Side-chain substitutions in a minibinder against TSTD1

The target was thiosulfate sulfurtransferase like domain containing 1 (TSTD1) from placental mammals, and the binder was a helical miniprotein of 68 residues.

Target sequence: MAGGPFAPSSASTVSLPELRSLLTSGRARLFDVRSREEAAAGTIPGAVNIPVSELESALQMEPAAFQALYRAEKPKQEDENLVFFCQMGKRGFQATQLARRLGYTGARNYAGAYKEWFEKEG

Starting binder: NMSALSRSQRLALQILRRRLGSMENLRELKEIGQRILAVMSEREREVARRVLREKIPEYRRQKRAAAQ

The site was a mostly helical surface where the target's nonpolar M61, A68 and L69 lay among polar residues such as R36, E54, S57 and Q60. The starting binder covered it with its first two helices and the loop between them. All structures were computed, and every effect on binding was estimated from those models rather than measured. Each variant was made from the best design available at that point, called the parent.

1. The substitution R18->K changed a residue in binder helix 1 that had no consistent contact with the target. Computed binding was essentially unaltered. The lysine only grazed target S53, so exchanging one positive side chain for another at this peripheral position probably changed little. The starting design remained the parent.

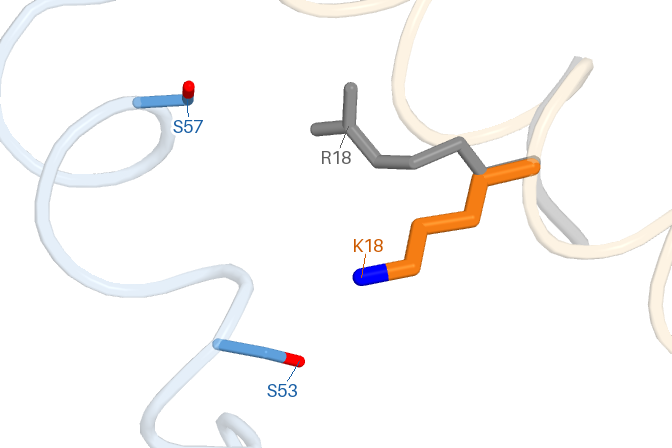
R18->K near target S53 and S57, with the old side chain in gray, the new one in orange and target residues in blue. These views use one predicted model apiece and draw its polar contacts as dashes; the text counts only contacts that most of the models share.

2. This variant combined R7->E and S8->M in helix 1 with R35->D in helix 2. In the parent, R7 hydrogen-bonded to target Q60, S8 sat against target M61 and E62 and bonded to the latter's backbone, and R35 lay along target A68 and R71, bonding to the A68 backbone. The variant was predicted to be a much weaker binder and was dropped. It could not be placed reliably on the target. All three substitutions put hydrogen bonds at risk, but their effects could not be separated.

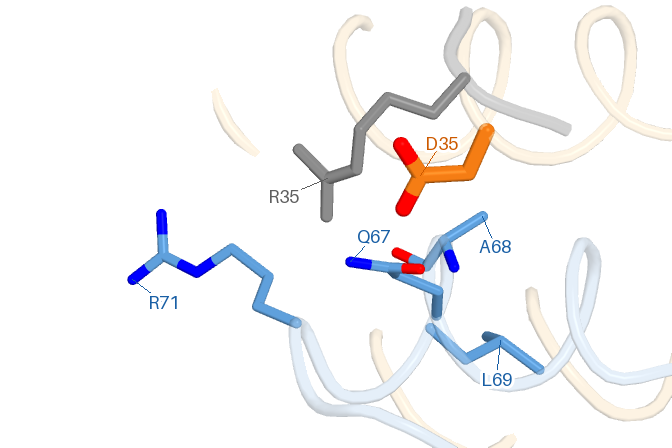
R35->D with the variant laid onto the parent's pose, beside target Q67, A68, L69 and R71.

3. In helix 2, I36->L altered a binder residue that rested against target L69. Predicted binding was higher, and the variant became the parent. The leucine met target A65 and A68 instead, while binder V39 gained contact with target A64. Moving the side-chain branch one carbon outward probably let helix 2 settle more closely over these small alanines.

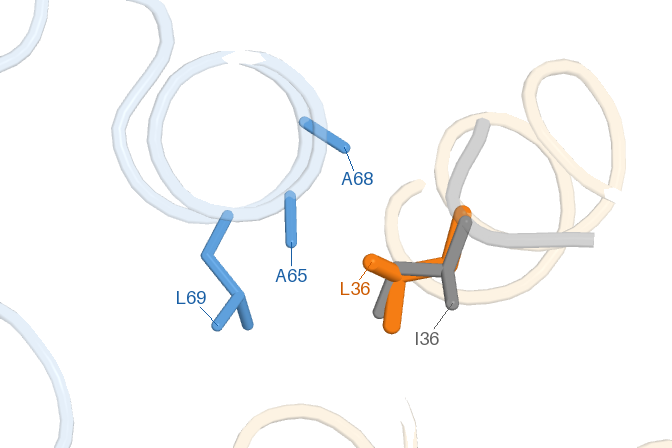
I36->L beside target A65, A68 and L69.

4. S8->F replaced the helix 1 serine that nestled against target M61 and E62 and hydrogen-bonded to the E62 backbone. In the models, this variant performed far worse than the parent. No dependable binding arrangement emerged. Phenylalanine has no hydroxyl to make that bond, and its ring was probably too large for a spot so near the target's main chain.

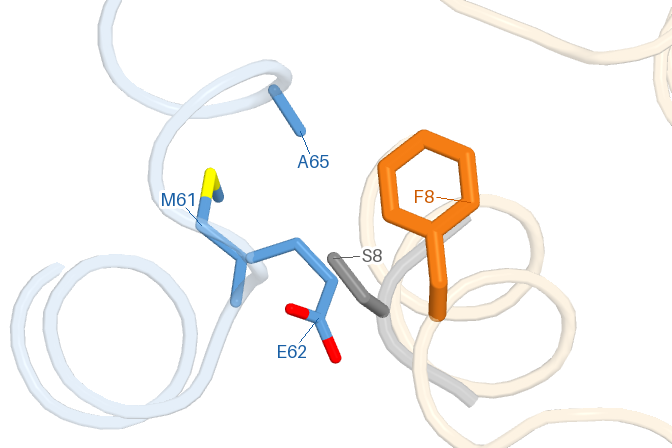
S8->F with target M61, E62 and A65.

5. R19->K shortened a helix 1 residue that formed a salt bridge with target E54 and lay against target R36, despite their shared positive charge. With lysine in place, the binder was predicted to underperform the parent. The salt bridge survived, but the contact with target R36 did not. This suggested that charge was only part of arginine's contribution, and that its broad, flat tip also supplied useful packing.

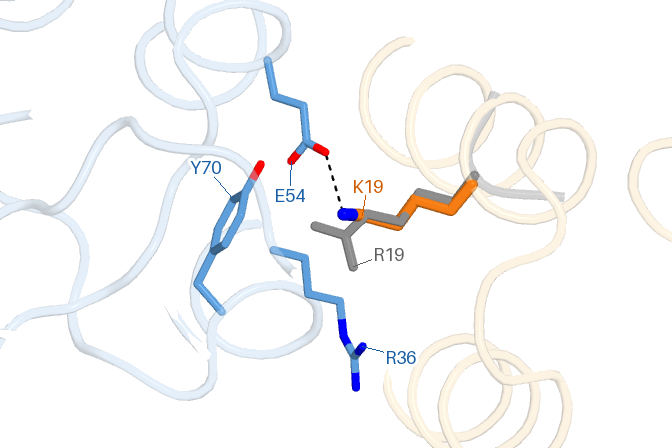
R19->K with target R36, E54 and Y70.

6. E42->P changed a residue in binder helix 3 that did not engage the target. The calculation gave about the same binding, and the parent was kept. Proline also stayed clear of the target. It often disrupts helices, but was perhaps tolerated because this position lay near the start of one, where a backbone NH is not needed for helical bonding.

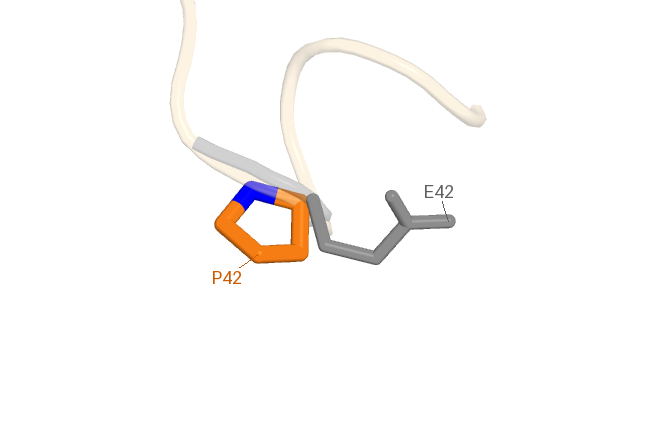
E42->P, with no target residue near enough to draw.

7. L11->I and R18->E in helix 1 were combined with E24->G in the following loop. L11 had contacted target S57 and Q60, R18 had brushed target S53 and S57, and E24 had formed a salt bridge with target R36. The variant was modelled as by far the weaker binder. I11 reached only target S57, and neither E18 nor G24 held a contact. Binder R7 also lost its bond to target Q60, and binder I15 left target S57. Poorer packing and the missing salt bridge could both have contributed.

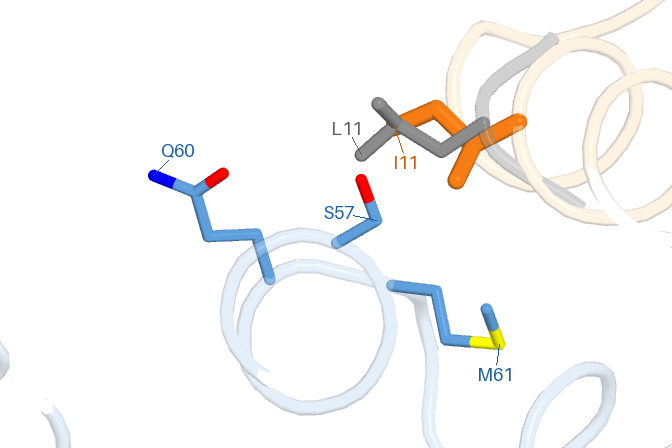
L11->I beside target S57, Q60 and M61.

8. S22->D placed a negative charge at the end of helix 1, where the serine had made no lasting target contact. Computed binding rose, and the substitution was carried forward with L36. The aspartate had no regular partner either, so direct contacts did not explain the gain. Longer-range attraction to target R36 was one possibility.

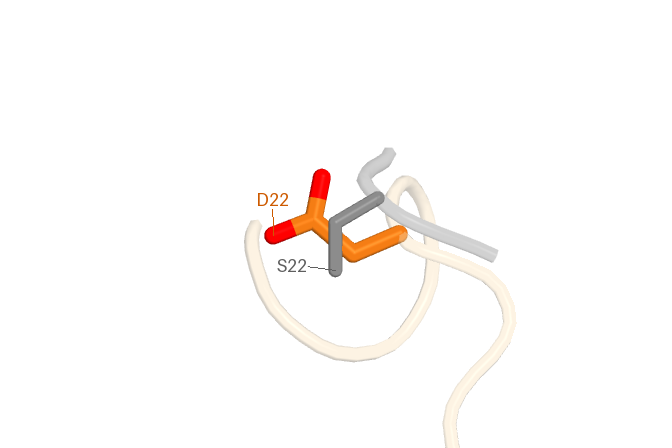
S22->D, with no target residue close enough to show.

9. L16->F enlarged a helix 1 residue that had no persistent contact with the target. The variant performed far worse than the parent in the predictions. The ring found no target partner, while binder E24 lost its salt bridge to target R36 and binder I32 lost contact with target L69. In this sequence, the added bulk may have displaced the loop and helix 2.

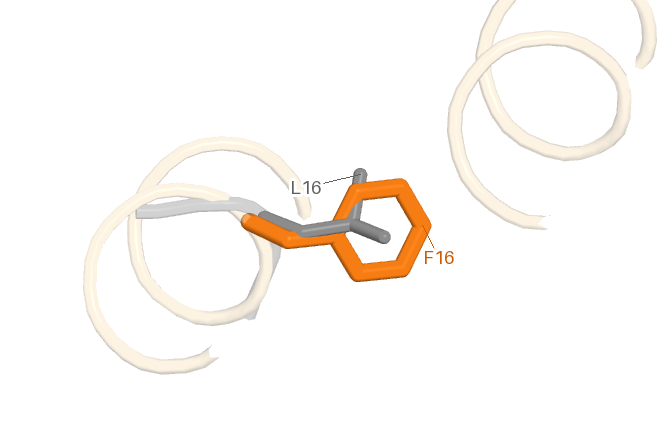
L16->F, with no target residue within drawing range.

10. I15->V and R19->M in helix 1 came together with I32->L in helix 2. I15 had touched target E54, S57 and L69, R19 had engaged target R36 and E54, and I32 had leaned on target L69. With these changes, the binder was expected to fall far short of the parent. V15 no longer reached target S57, M19 lay against target R36 and Y70 without a salt bridge, and L32 still met target L69. Elsewhere, binder R18 bonded to the target's S53 backbone and binder M23 met target R36, but binder D22 came near the like-charged target E54. Binder E24 and L36 lost their respective contacts with target R36 and A68. The damage could not be assigned to any one substitution.

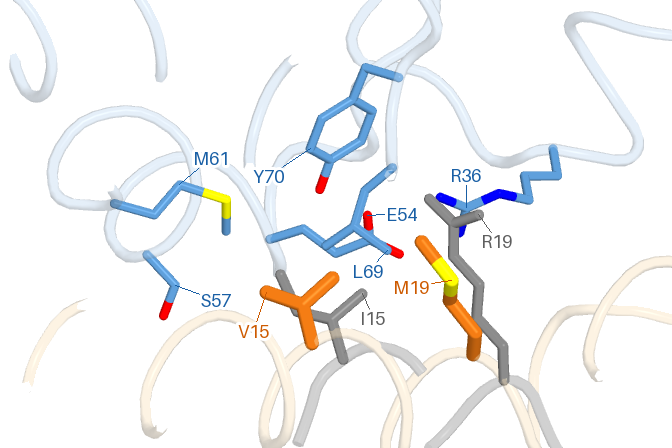
I15->V and R19->M among target R36, E54, S57, M61, L69 and Y70.

11. I32->L was then made alone, at the helix 2 position resting on target L69. Computed binding was much weaker. Leucine kept that contact, but binder I15 lost target L69, binder L36 lost target A68, and the bridge from binder E24 to target R36 broke. Isoleucine's shape apparently supported the packing around it, and this substitution could have accounted for much of the previous result.

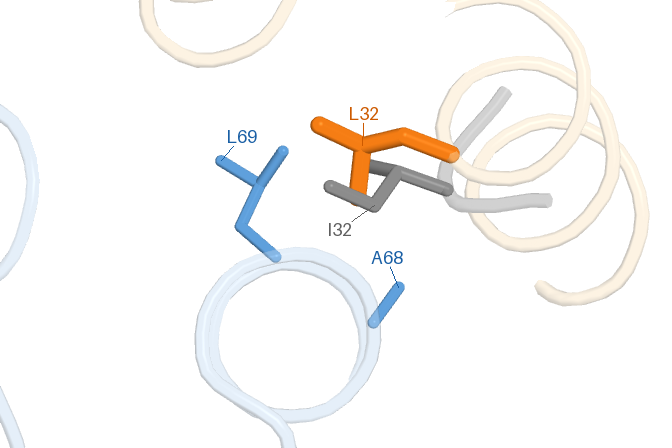
I32->L beside target A68 and L69.

12. R7->K, R18->A and I32->F were made together. In the parent, the two helix 1 arginines hydrogen-bonded to target Q60 and S53, respectively, and I32 touched target L69. The variant was predicted to be a far weaker binder. Its position on the target was too uncertain for contacts to be read. A bulky ring at the sensitive position 32 was a plausible cause, although losing either arginine may also have mattered.

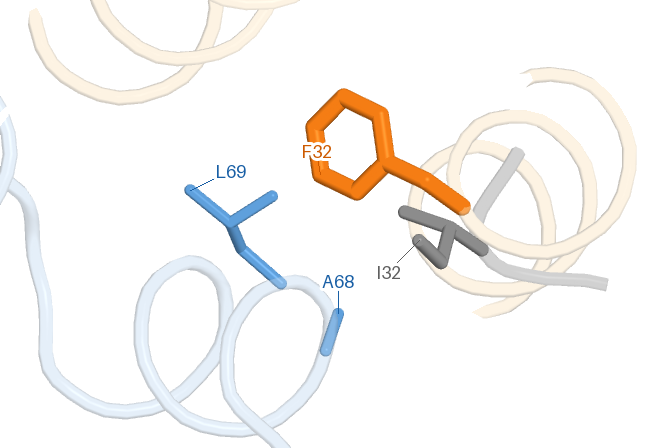
I32->F beside target A68 and L69.

13. L11->I, now on its own, changed the helix 1 leucine that spanned target S57 and Q60. Predicted binding was sharply lower. Isoleucine retained only target S57, binder R7 again lost its bond to target Q60, and binder A12 moved from target M61 to L69. Branching next to the backbone probably changed how the helix sat, which may also explain much of the loss in variant 7.

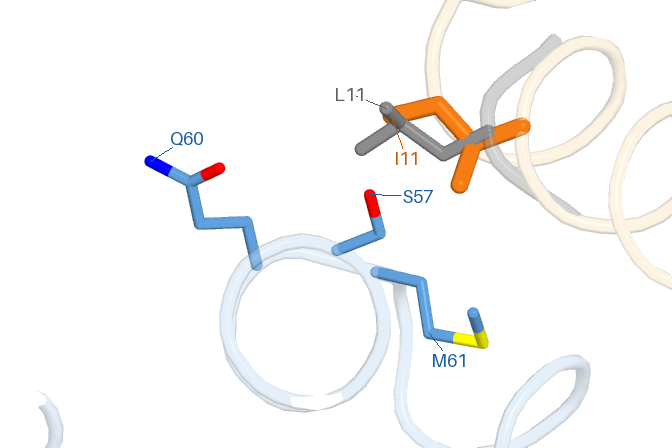
L11->I with target S57, Q60 and M61.

14. R19->A cut back the helix 1 side chain that touched target R36 and paired with target E54. The modelled variant performed much worse than the parent. Alanine scarcely reached target R36. Binder A12 and L29 picked up target L69 and R36, respectively, but binder E24 lost its salt bridge and binder V39 left target A64. Position 19 seemed to need a long side chain to fill this part of the interface.

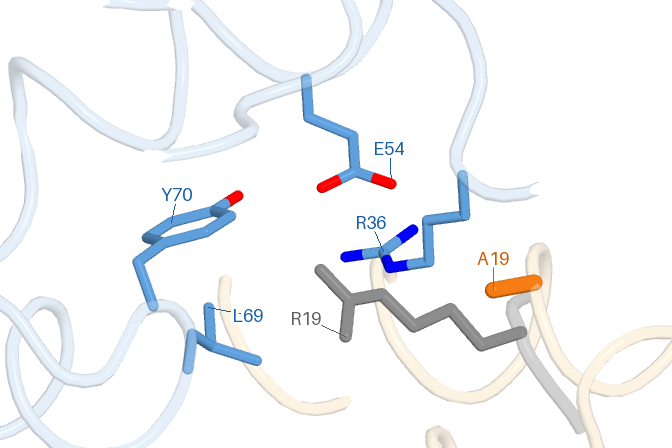
R19->A with target R36, E54, L69 and Y70.

15. L36->I restored the original helix 2 residue where leucine had covered target A65 and A68. With isoleucine back, the binder was predicted to underperform the parent. The side chain returned to target L69, mirroring variant 3 and supporting the idea that the alanine patch was the better partner for this position. L36 was retained.

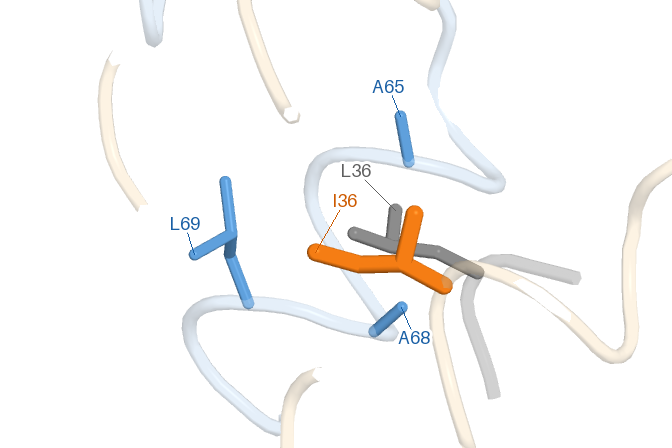
L36->I beside target A65, A68 and L69.

16. L16->F and R19->M in helix 1 were combined with K63->I in helix 4. Of the old residues, only R19 had consistently engaged the target, at R36 and E54. Computed binding was tighter, and all three substitutions passed into the new parent. M19 lay against target R36, L69 and Y70, F16 just brushed target L69, and I63 stayed out of the interface. Binder I15 gained target A58, while binder D22 settled against target R36 and took over the salt bridge from binder E24. Flexible, nonpolar methionine may have suited this patch while accommodating the ring that had been harmful alone, but this variant did not separate the contributions.

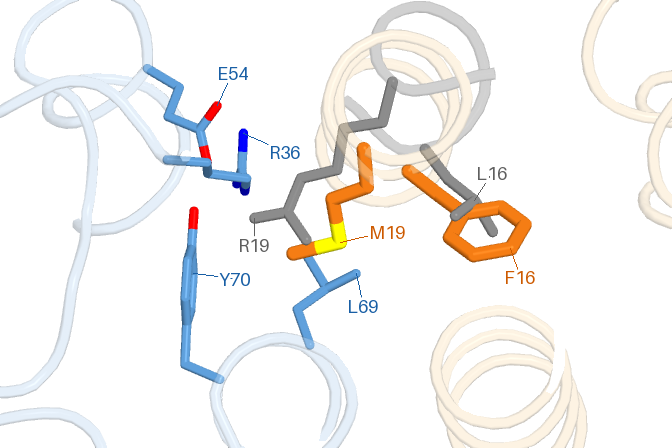
R19->M and L16->F with target R36, E54, L69 and Y70.

17. M19->R put arginine back where methionine had contacted target R36, L69 and Y70. This was predicted to be much the weaker binder. Arginine recovered the salt bridge to target E54, but the binder shifted, separating its I15 from target A58 and its D22 from target R36. Methionine therefore mattered in this background. Together with variant 9, the result suggested that binder F16 and R19 were poorly compatible.

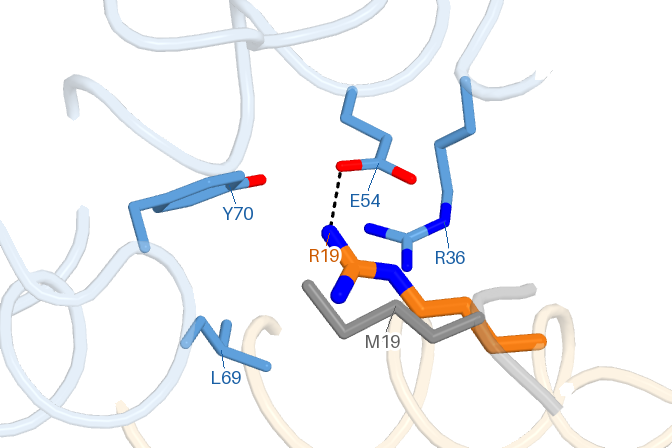
M19->R with target R36, E54, L69 and Y70.

18. L11->V and A12->T in helix 1 were joined by L36->Y in helix 2. L11 had rested on target S57 and Q60, A12 on target M61, and L36 on target A65 and A68. Predicted binding was far lower, and the parent was kept. The models gave no trustworthy placement. Branching near the backbone may have unseated helix 1, and tyrosine may have crowded the alanine patch, but neither effect was isolated.

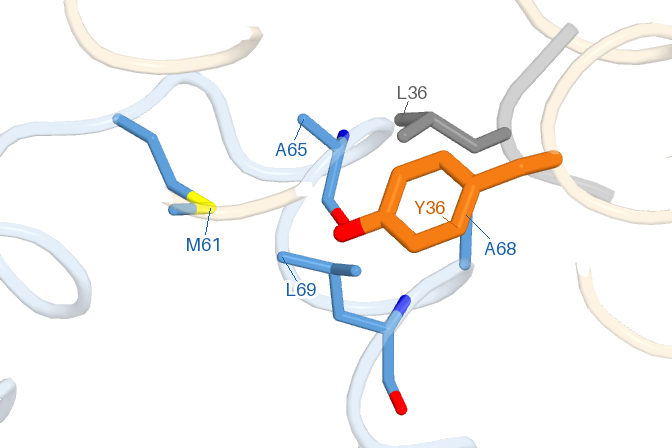
L36->Y with the variant laid onto the parent's pose, near target M61, A65, A68 and L69.

The best design overall was variant 16, which carried L16->F, R19->M, S22->D, I36->L and K63->I. It was predicted to bind far better than the starting design, and its interface was modelled with confidence.

Final binder: NMSALSRSQRLALQIFRRMLGDMENLRELKEIGQRLLAVMSEREREVARRVLREKIPEYRRQIRAAAQ

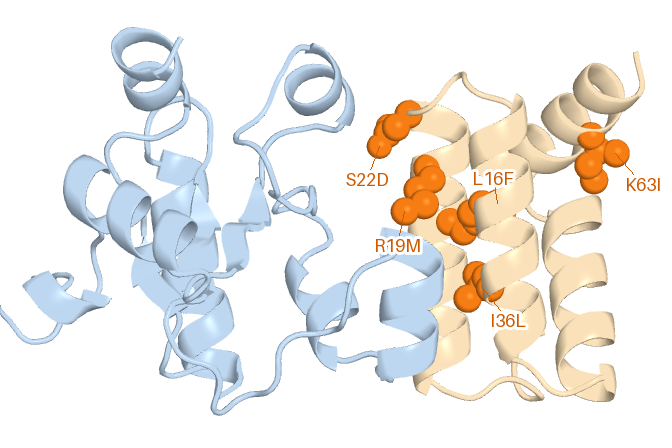
The final complex, with the target in pale blue, the binder in pale orange and side chains that differ from the start as orange spheres.

For this target, the predictions favored a closely fitted aliphatic center: binder L11 against target S57 and Q60, binder I15 and I32 around target L69, and binder L36 and V39 over target A64, A65 and A68. Shape mattered even between isomers, with leucine preferred at 11 and 36 and isoleucine at 32. Binder position 8 favored a small hydrogen-bonding serine beside the target's E62 backbone. The best design also kept A12 against target M61, R7 bonded to target Q60 and R35 bonded to the target's A68 backbone, although these binder residues, like I15, were never changed alone.

Near target R36, the models favored aspartate at binder position 22 and a long side chain capable of packing at 19. Arginine did better there than lysine or alanine alongside L16, and methionine did far better than arginine alongside F16. The separate value of F16 and I63 in the final design remained unknown. The predictions argued against a bulky residue at 8, a short one at 19, exchanging the preferred leucines and isoleucine for their isomers, and introducing F16 while keeping R19.